# Substitutions in a nanobody against a LytR/AlgR-family response regulator

The target is a response regulator of the LytR/AlgR family from *Blautia*, and the sequence shown may be one domain of it.

Target sequence: MDITYVENIGRNVRYNLQSGRKIEAGRRNGTFEEVVAPLADEKEFVQTHKSFFVNLKYIKSIRENHVLLDNGTEIPVAKRRKTELQNKYMAYTFGDEII

The binder is a nanobody, and residues are numbered sequentially along each chain as shown.

Starting binder sequence: QVQLVESGGGLVQPGGSLRLSCAASGFTLSDYHIGWFRQDPGKEREFVAALDYYFGAAAYADSVKGRFTISRDNAKNTLYLQMNNPKPEDTAVYYCARQDPDYPRFRERNLDYWGQGTQVTVSS

Predicted starting complex, target first:
Amino acid sequence: MDITYVENIGRNVRYNLQSGRKIEAGRRNGTFEEVVAPLADEKEFVQTHKSFFVNLKYIKSIRENHVLLDNGTEIPVAKRRKTELQNKYMAYTFGDEII
Amino acid sequence: QVQLVESGGGLVQPGGSLRLSCAASGFTLSDYHIGWFRQDPGKEREFVAALDYYFGAAAYADSVKGRFTISRDNAKNTLYLQMNNPKPEDTAVYYCARQDPDYPRFRERNLDYWGQGTQVTVSS
């Protein structure tokens, strides 16, 4: 099961799979950041926006205010999160072997 | 027809400097991740440095950080590697290579075009 991005929609969390399938996790327990924290410890994910958590593996390109995923989805990037996105993207893209 | 041509290699003394060039044709350098690898005889190619196309940010192998600087001149469509304070272990054939857009990781196996290489020899 390969997650492309996770979205916070009100009190619900949606996991978007590479296959196009969407998994609704129902009402979240805690903040969005707390719910996605297990994925955040993995080197291939980054939070781009208060409501979006993105798998770096599926980023096709980075634009001024969003990332474009391989499947054409545009995910917003908050201004205050651009530095973290850059750091994680550079480490993922150019860094040493990552599992 | 995409082409990458390295130049500027040669013999350099330890502690000196040398600048490598990679002239690109058939594509715009700033539209792709682009970078340098090097290879000792009998070994696999090793990542040296790269520029990301979006941020214009550089990534370096730990072994060259603080000594090598990657840059580009968009008007000349040319990538550079400035090699300061080279060491004998920097002796290698240096290649420039371009991202295959279908693969997100900048790895030897994921690059679609390579130059022919330029030899750098750091004397003892």

Structures and outcomes alike are computed, not measured: whether a change helps, hurts or leaves binding alone is a model's judgement.

## 1. Ala57→Leu

With Ala57→Leu in place, the binder is predicted to match the running best, here the starting design, so the substitution is not carried forward. Position 57 is in CDR2, where the binder's alanine rests against the target's Met90. Leucine keeps that contact and adds one with the target's Gln86. The extra reach probably gains little because much of it lies against a polar side chain.

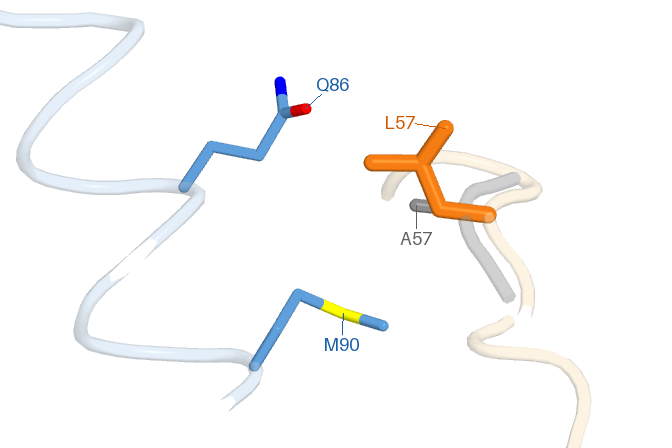
Close-up of Ala57→Leu, with the old side chain in gray, the new one in orange and the target's Gln86 and Met90 in blue. Only one of the repeated predictions is pictured each time, with dashes for its possible hydrogen bonds; only those that persist from model to model count as bonds in the text.

## 2. Tyr54→Phe

With Tyr54→Phe, the binder likely ranks above the running best, and the substitution is carried forward. Tyr54, also in CDR2, touches the target's Ile62 and Arg63, and its side chain hydrogen-bonds to the backbone of Arg63 and Glu64. Phenylalanine has no hydroxyl, so those bonds go. In the new model the ring lies against the target's Ser61, Ile62 and Tyr89 instead. A plausible reading is that a purely hydrophobic ring suits Ile62 and Tyr89 well enough to repay the lost hydrogen bonds.

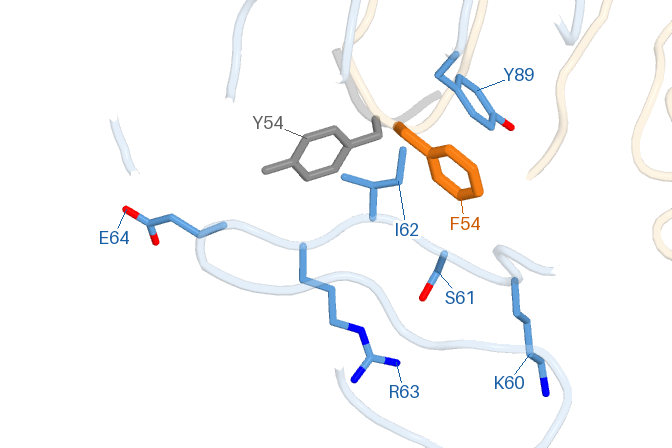
Close-up of Tyr54→Phe near the target's Ser61, Ile62, Arg63, Glu64 and Tyr89.

## 3. Asp52→Tyr

Variant Asp52→Tyr on the binder: affinity is predicted to be greatly decreased relative to the running best, and the aspartate stays. In the running best, Asp52 sits in CDR2 against the target's Met90 and Phe94. With tyrosine there, the modelling gives no binding arrangement it can trust, so there are no new contacts to interpret. Tyrosine is much larger and lacks the negative charge; either difference could be to blame, and this candidate cannot separate them.

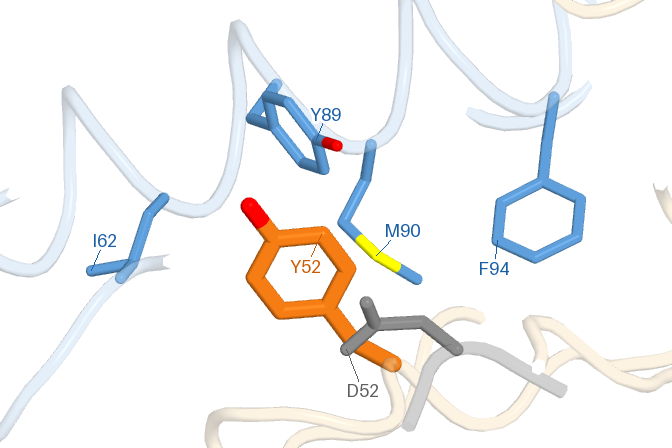
Close-up of Asp52→Tyr, with the target's Ile62, Tyr89, Met90 and Phe94 drawn.

## 4. Arg105→Phe

Arg105→Phe makes binding much weaker, according to the prediction, and is dropped. Arg105 is in CDR3. It lies along the target's Tyr92, and its side chain hydrogen-bonds to that residue's backbone. Phenylalanine cannot make such a bond, though it could in principle still stack on a tyrosine. The model does not settle on a reliable pose, so the contacts cannot show whether the missing hydrogen bond or the rigid ring matters more.

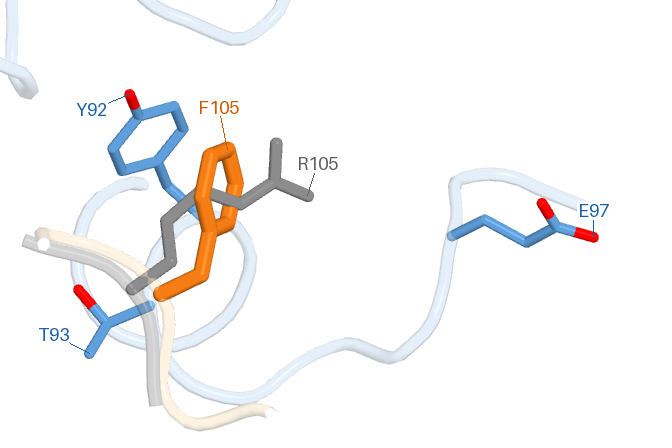
Close-up of Arg105→Phe, with the target's Tyr92, Thr93 and Glu97 drawn.

## 5. Asp52→Gly

The interaction between the target and the Asp52→Gly variant is computed to suffer badly, so Asp52 is kept again. Where tyrosine adds bulk at this CDR2 position, glycine removes the side chain altogether, and with it any side-chain contact with the target's Met90 and Phe94. Once more the predicted complex is too uncertain to read contacts from. Since a larger and a smaller residue both fare poorly, size alone seems an incomplete explanation.

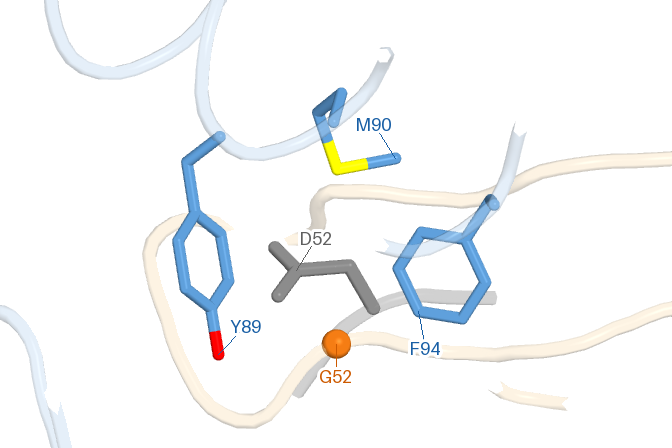
Close-up of Asp52→Gly, with the target's Tyr89, Met90 and Phe94 drawn.

## 6. Pro104→Lys

One would expect the Pro104→Lys variant, compared with the running best, to bind the target far more tightly, and it becomes the new running best. Pro104, in CDR3, only leans on the target's Lys57. Lysine keeps that contact, while its side chain hydrogen-bonds to the backbone of Ile59 and forms a salt bridge with Asp70. The likely reason is charge: a positive side chain now meets a negative one on the target, which proline could not offer.

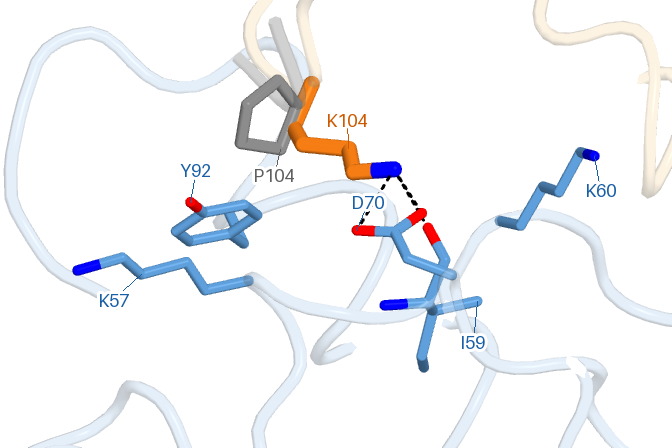
Close-up of Pro104→Lys near the target's Lys57, Ile59 and Asp70.

## 7. His33→Asn

With His33→Asn in place, the binder is predicted to match the running best, and histidine remains. His33 is the CDR1 contributor: it hydrogen-bonds to the target's Tyr89 and rests against Tyr89 and Phe94. Asparagine keeps the hydrogen bond and the Phe94 contact but loses the packing against Tyr89. Around it, the binder's Phe54 also leaves Tyr89, while Asp52 moves onto it. The retained hydrogen bond may be what keeps the two level, since both side chains are polar enough to make it.

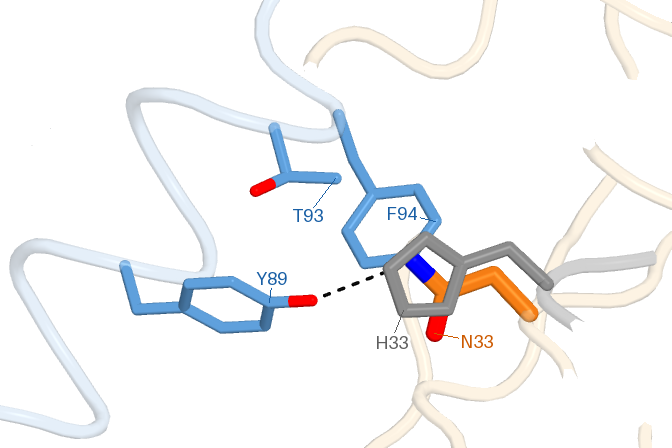
Close-up of His33→Asn, with the target's Tyr89, Thr93 and Phe94 drawn.

## 8. Asp52→Leu

With Asp52→Leu, the binder likely ranks far below the running best, and the substitution is rejected. Here the model does give a pose, and leucine touches more than aspartate did: the target's Tyr89 as well as Met90 and Phe94. Elsewhere, however, the binder's His33 loses its packing on Tyr89 and Phe94, and Arg107 loses its hydrogen bond to the backbone of Gly95. Leucine is close to aspartate in size but uncharged, so the result suggests that the acidic group matters here, although no listed contact shows how.

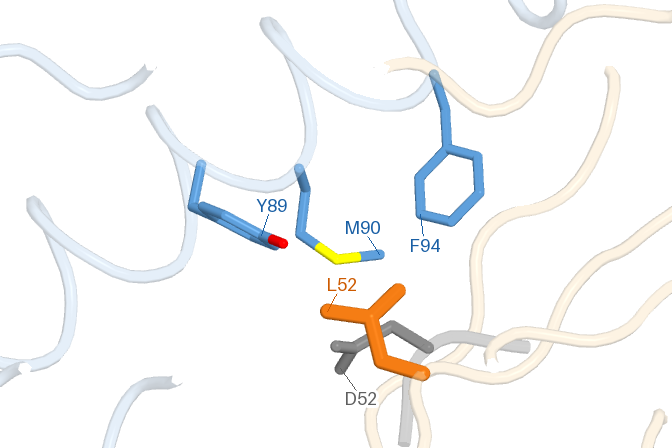
Close-up of Asp52→Leu beside the target's Tyr89, Met90 and Phe94.

## 9. Arg107→Tyr

Variant Arg107→Tyr on the binder: affinity is predicted to be matched to the running best, so arginine stays by default. In CDR3, the Arg107 side chain hydrogen-bonds to the backbone of the target's Thr93 and Gly95. Tyrosine gives up both bonds and settles against the target's Glu97, where the binder's Arg109 also gains a salt bridge. That new charge pairing may offset the lost hydrogen bonds.

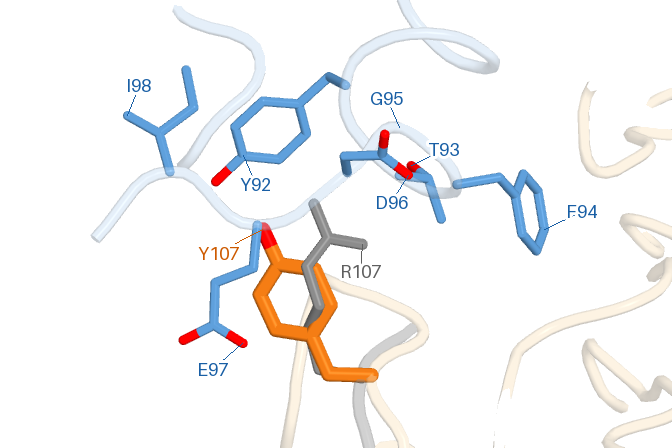
Close-up of Arg107→Tyr, with the target's Thr93, Gly95 and Glu97 among the residues drawn.

## 10. Lys104→Gln

Lys104→Gln makes binding much weaker, in the model's judgement, and lysine is retained. This revisits the CDR3 position that had been proline. Glutamine is also long and polar, but it is neutral, so the salt bridge with the target's Asp70 disappears. The hydrogen bond to the backbone of Ile59 goes too; the new side chain bonds to the backbone of Leu56 and touches Tyr92 instead. The comparison points to positive charge, rather than polarity alone, as the useful feature.

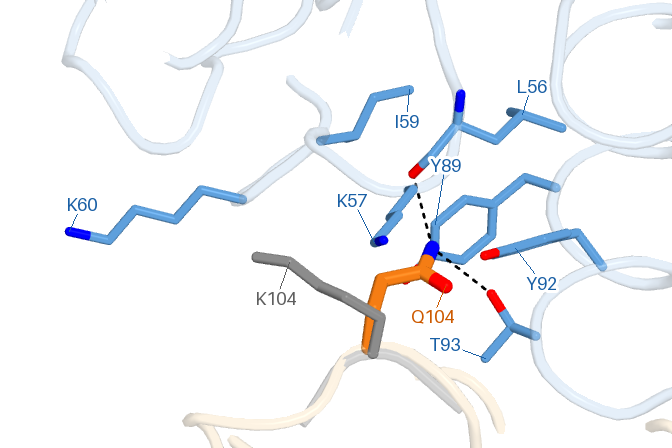
Close-up of Lys104→Gln, with the target's Leu56, Lys57, Ile59 and Tyr92 among the residues drawn.

## 11. Phe54→Asp

The interaction between the target and the Phe54→Asp variant is predicted to suffer, plainly though not drastically, and phenylalanine stays. Aspartate makes hydrogen bonds to the target's Ser61 and to the backbone of Ile62, so this CDR2 position still has polar partners. What it lacks is the ring against Ile62 and Tyr89, and the binder's His33 loses its hydrogen bond to Tyr89 as well. A small charged group is probably a poor substitute for an aromatic one beside these residues.

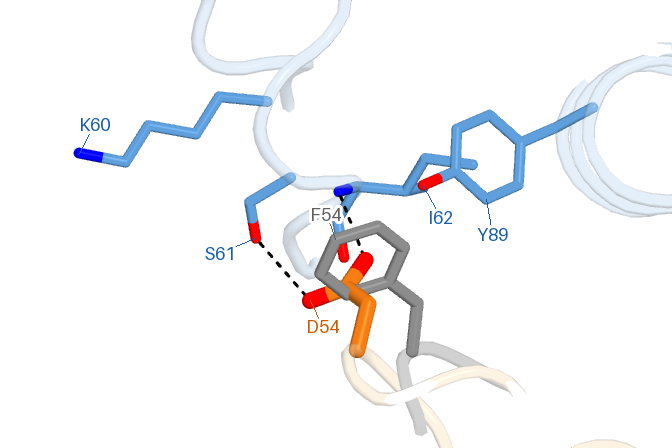
Close-up of Phe54→Asp near the target's Ser61, Ile62 and Tyr89.

## 12. Arg105→Leu

One would expect the Arg105→Leu variant, compared with the running best, to bind the target just as tightly, and it is not adopted. Leucine gives up arginine's hydrogen bond to the backbone of Tyr92 but still lies against that residue. Contact with Tyr92 may therefore count for more here than the hydrogen bond. That does not explain why phenylalanine fared so badly at the same position, and that candidate was also built before Lys104 was present.

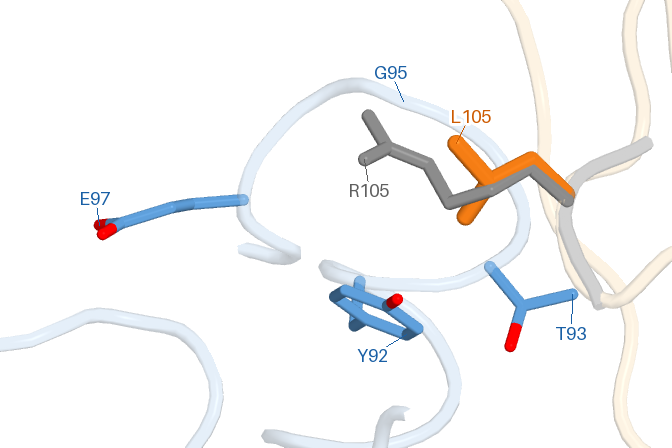
Close-up of Arg105→Leu, with the target's Tyr92, Thr93, Gly95 and Glu97 drawn.

## 13. Phe106→Leu

With Phe106→Leu in place, the binder is predicted to underperform the running best by a wide margin, and the substitution is dropped. Phe106 sits in CDR3, its backbone hydrogen-bonded to the backbone of the target's Thr93 and its ring against Thr93 and Phe94. Leucine is hydrophobic too, but it is smaller and not aromatic. No dependable pose comes out, so the most that can be inferred is that greasiness alone does not replace the ring.

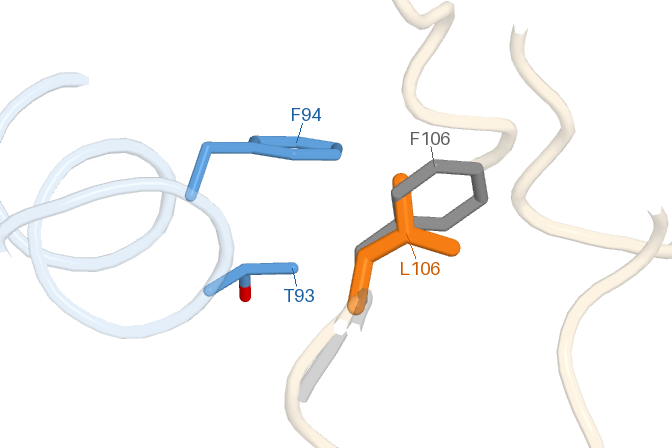
Close-up of Phe106→Leu, with the target's Thr93 and Phe94 drawn.

## 14. Tyr53→Glu

With Tyr53→Glu, the binder likely ranks above the running best, and glutamate is carried forward. Tyr53 is in CDR2 but has no lasting contact with the target, and neither does its replacement. The only listed change is elsewhere: the binder's Phe106 no longer touches the target's Thr93, which would hardly be expected to help. The contacts do not explain this gain.

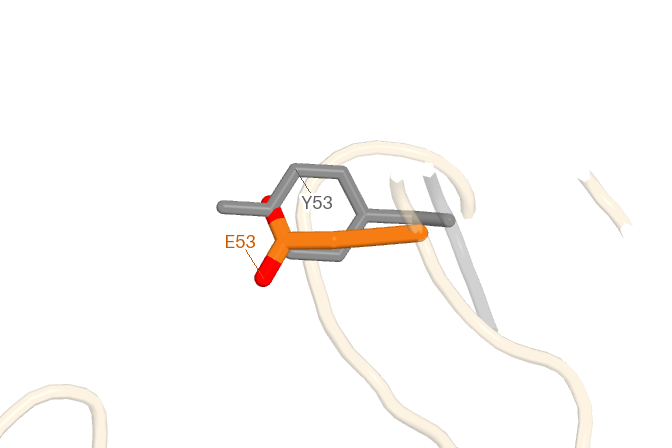
Close-up of Tyr53→Glu, where no target residue is close enough to be drawn.

## 15. Phe55→Leu

Variant Phe55→Leu on the binder: affinity is predicted to be greatly decreased relative to the running best, so Phe55 stays. This CDR2 ring lies against the target's Ile62, Gln86 and Tyr89. Leucine still reaches Ile62 and Gln86 but not Tyr89, and the neighbouring Phe54 loses Tyr89 too. The binder's Asp52 does gain a hydrogen bond to Tyr89, evidently not enough to compensate. Tyr89 seems to favor an aromatic partner, which leucine is not.

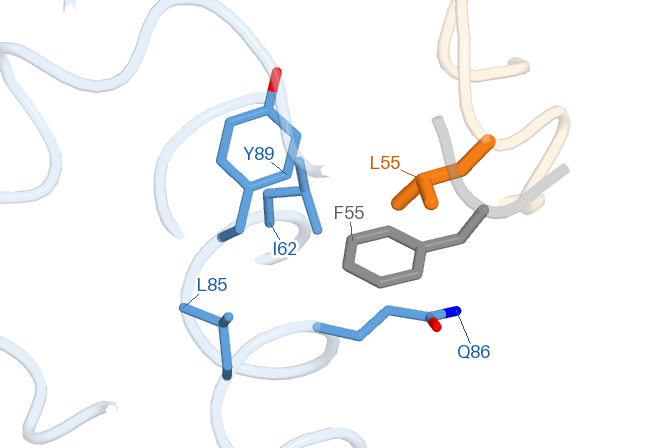
Close-up of Phe55→Leu near the target's Ile62, Leu85, Gln86 and Tyr89.

## 16. Arg107→Leu

Arg107→Leu makes binding no different, by prediction, and arginine is kept. In the current model, its side chain hydrogen-bonds to the backbone of the target's Thr93 and Asp96. Leucine makes no steady contact at all, while the binder's Arg105 picks up a hydrogen bond to the backbone of Gly95. As tyrosine was also neutral here, the arginine's hydrogen bonds appear to be worth little overall.

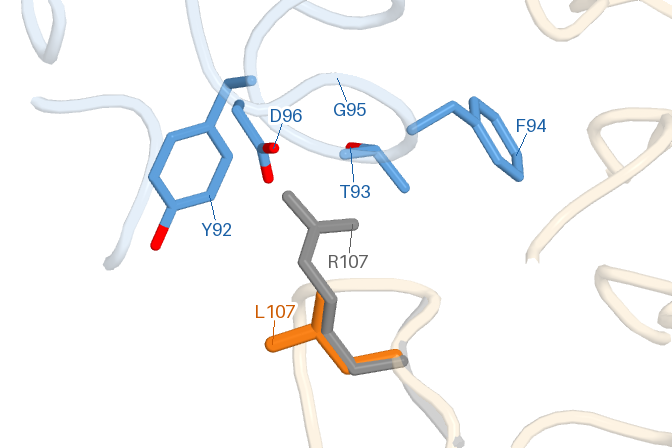
Close-up of Arg107→Leu, with the target's Thr93, Gly95 and Asp96 among the residues drawn.

## 17. Asp52→Gly

The interaction between the target and the Asp52→Gly variant is again computed to suffer badly, now in a binder that carries Phe54, Lys104 and Glu53. The aspartate remains. This time there is a pose to examine: glycine has only a marginal contact with the target's Phe94 and none with Met90, and the binder's Phe54 comes away from Ile62 and Tyr89. Losing the side chain probably costs both its own contacts and some support for its neighbour.

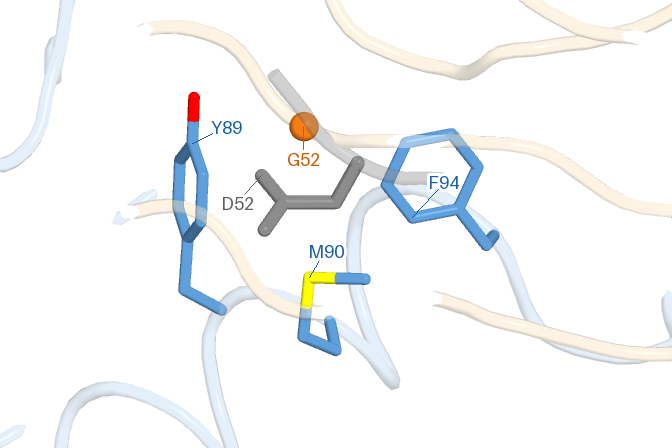
Close-up of Asp52→Gly in the later binder, with the target's Tyr89, Met90 and Phe94 drawn.

## 18. Phe106→Tyr

One would expect the Phe106→Tyr variant, compared with the running best, to bind the target far more weakly, and phenylalanine stays. Tyrosine keeps the backbone hydrogen bond with the target's Thr93 and the contact with Phe94. The visible losses are in CDR2, where the binder's Phe54 drops away from Ser61, Ile62 and Tyr89. The added hydroxyl is the only chemical difference, so its size or polarity is presumably unwelcome, though the contacts do not show why the effect is so large.

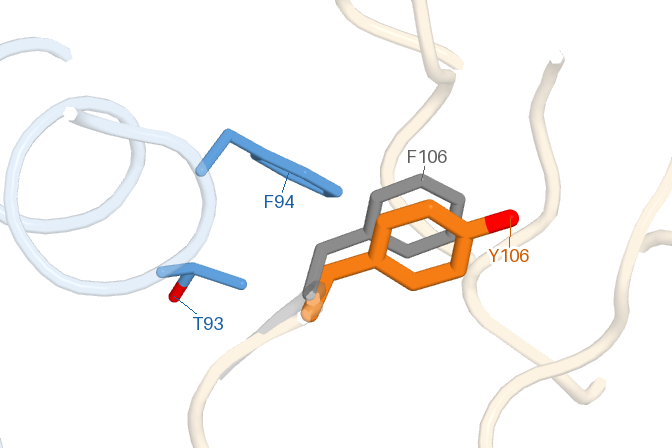
Close-up of Phe106→Tyr beside the target's Thr93 and Phe94.

## The best design and what this target wants

The overall best is the starting nanobody with Tyr54→Phe, Pro104→Lys and Tyr53→Glu, predicted to be a far better binder than the start.

Final binder sequence: QVQLVESGGGLVQPGGSLRLSCAASGFTLSDYHIGWFRQDPGKEREFVAALDEFFGAAAYADSVKGRFTISRDNAKNTLYLQMNNPKPEDTAVYYCARQDPDYKRFRERNLDYWGQGTQVTVSS

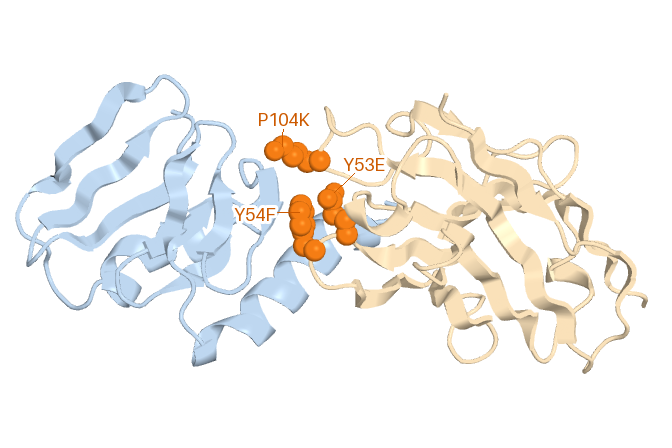
The whole final complex, with the target in pale blue, the binder in pale orange and the side chains that differ from the start as orange spheres.

The predictions favor a binder that sets aromatic rings against the target's Ile62, Tyr89 and Phe94, and a positive charge against its Asp70.

In CDR2, position 54 does best with phenylalanine: tyrosine ranks lower, and so does aspartate despite its hydrogen bonds. Phe55 is worth keeping, since leucine loses Tyr89. Position 52 wants aspartate; tyrosine, leucine and glycine all fare far worse, for reasons the contacts only partly reveal. Glutamate at 53 is favored over tyrosine, without a visible cause.

In CDR3, position 104 wants lysine, as neither proline nor neutral glutamine can pair with Asp70. Position 106 wants phenylalanine specifically, with both leucine and tyrosine predicted to be much poorer.

Other positions are more forgiving. Asparagine can stand in for His33, leucine for Ala57, and tyrosine or leucine for Arg107, with little predicted change. Arg105 tolerates leucine but not, in the earlier binder, phenylalanine.

The main things to avoid are trading the rings at 55 and 106 for leucine, removing the charge at 52 or 104, and assuming that more contacts mean better binding: leucine at 52 touches more of the target and is still predicted to be far worse.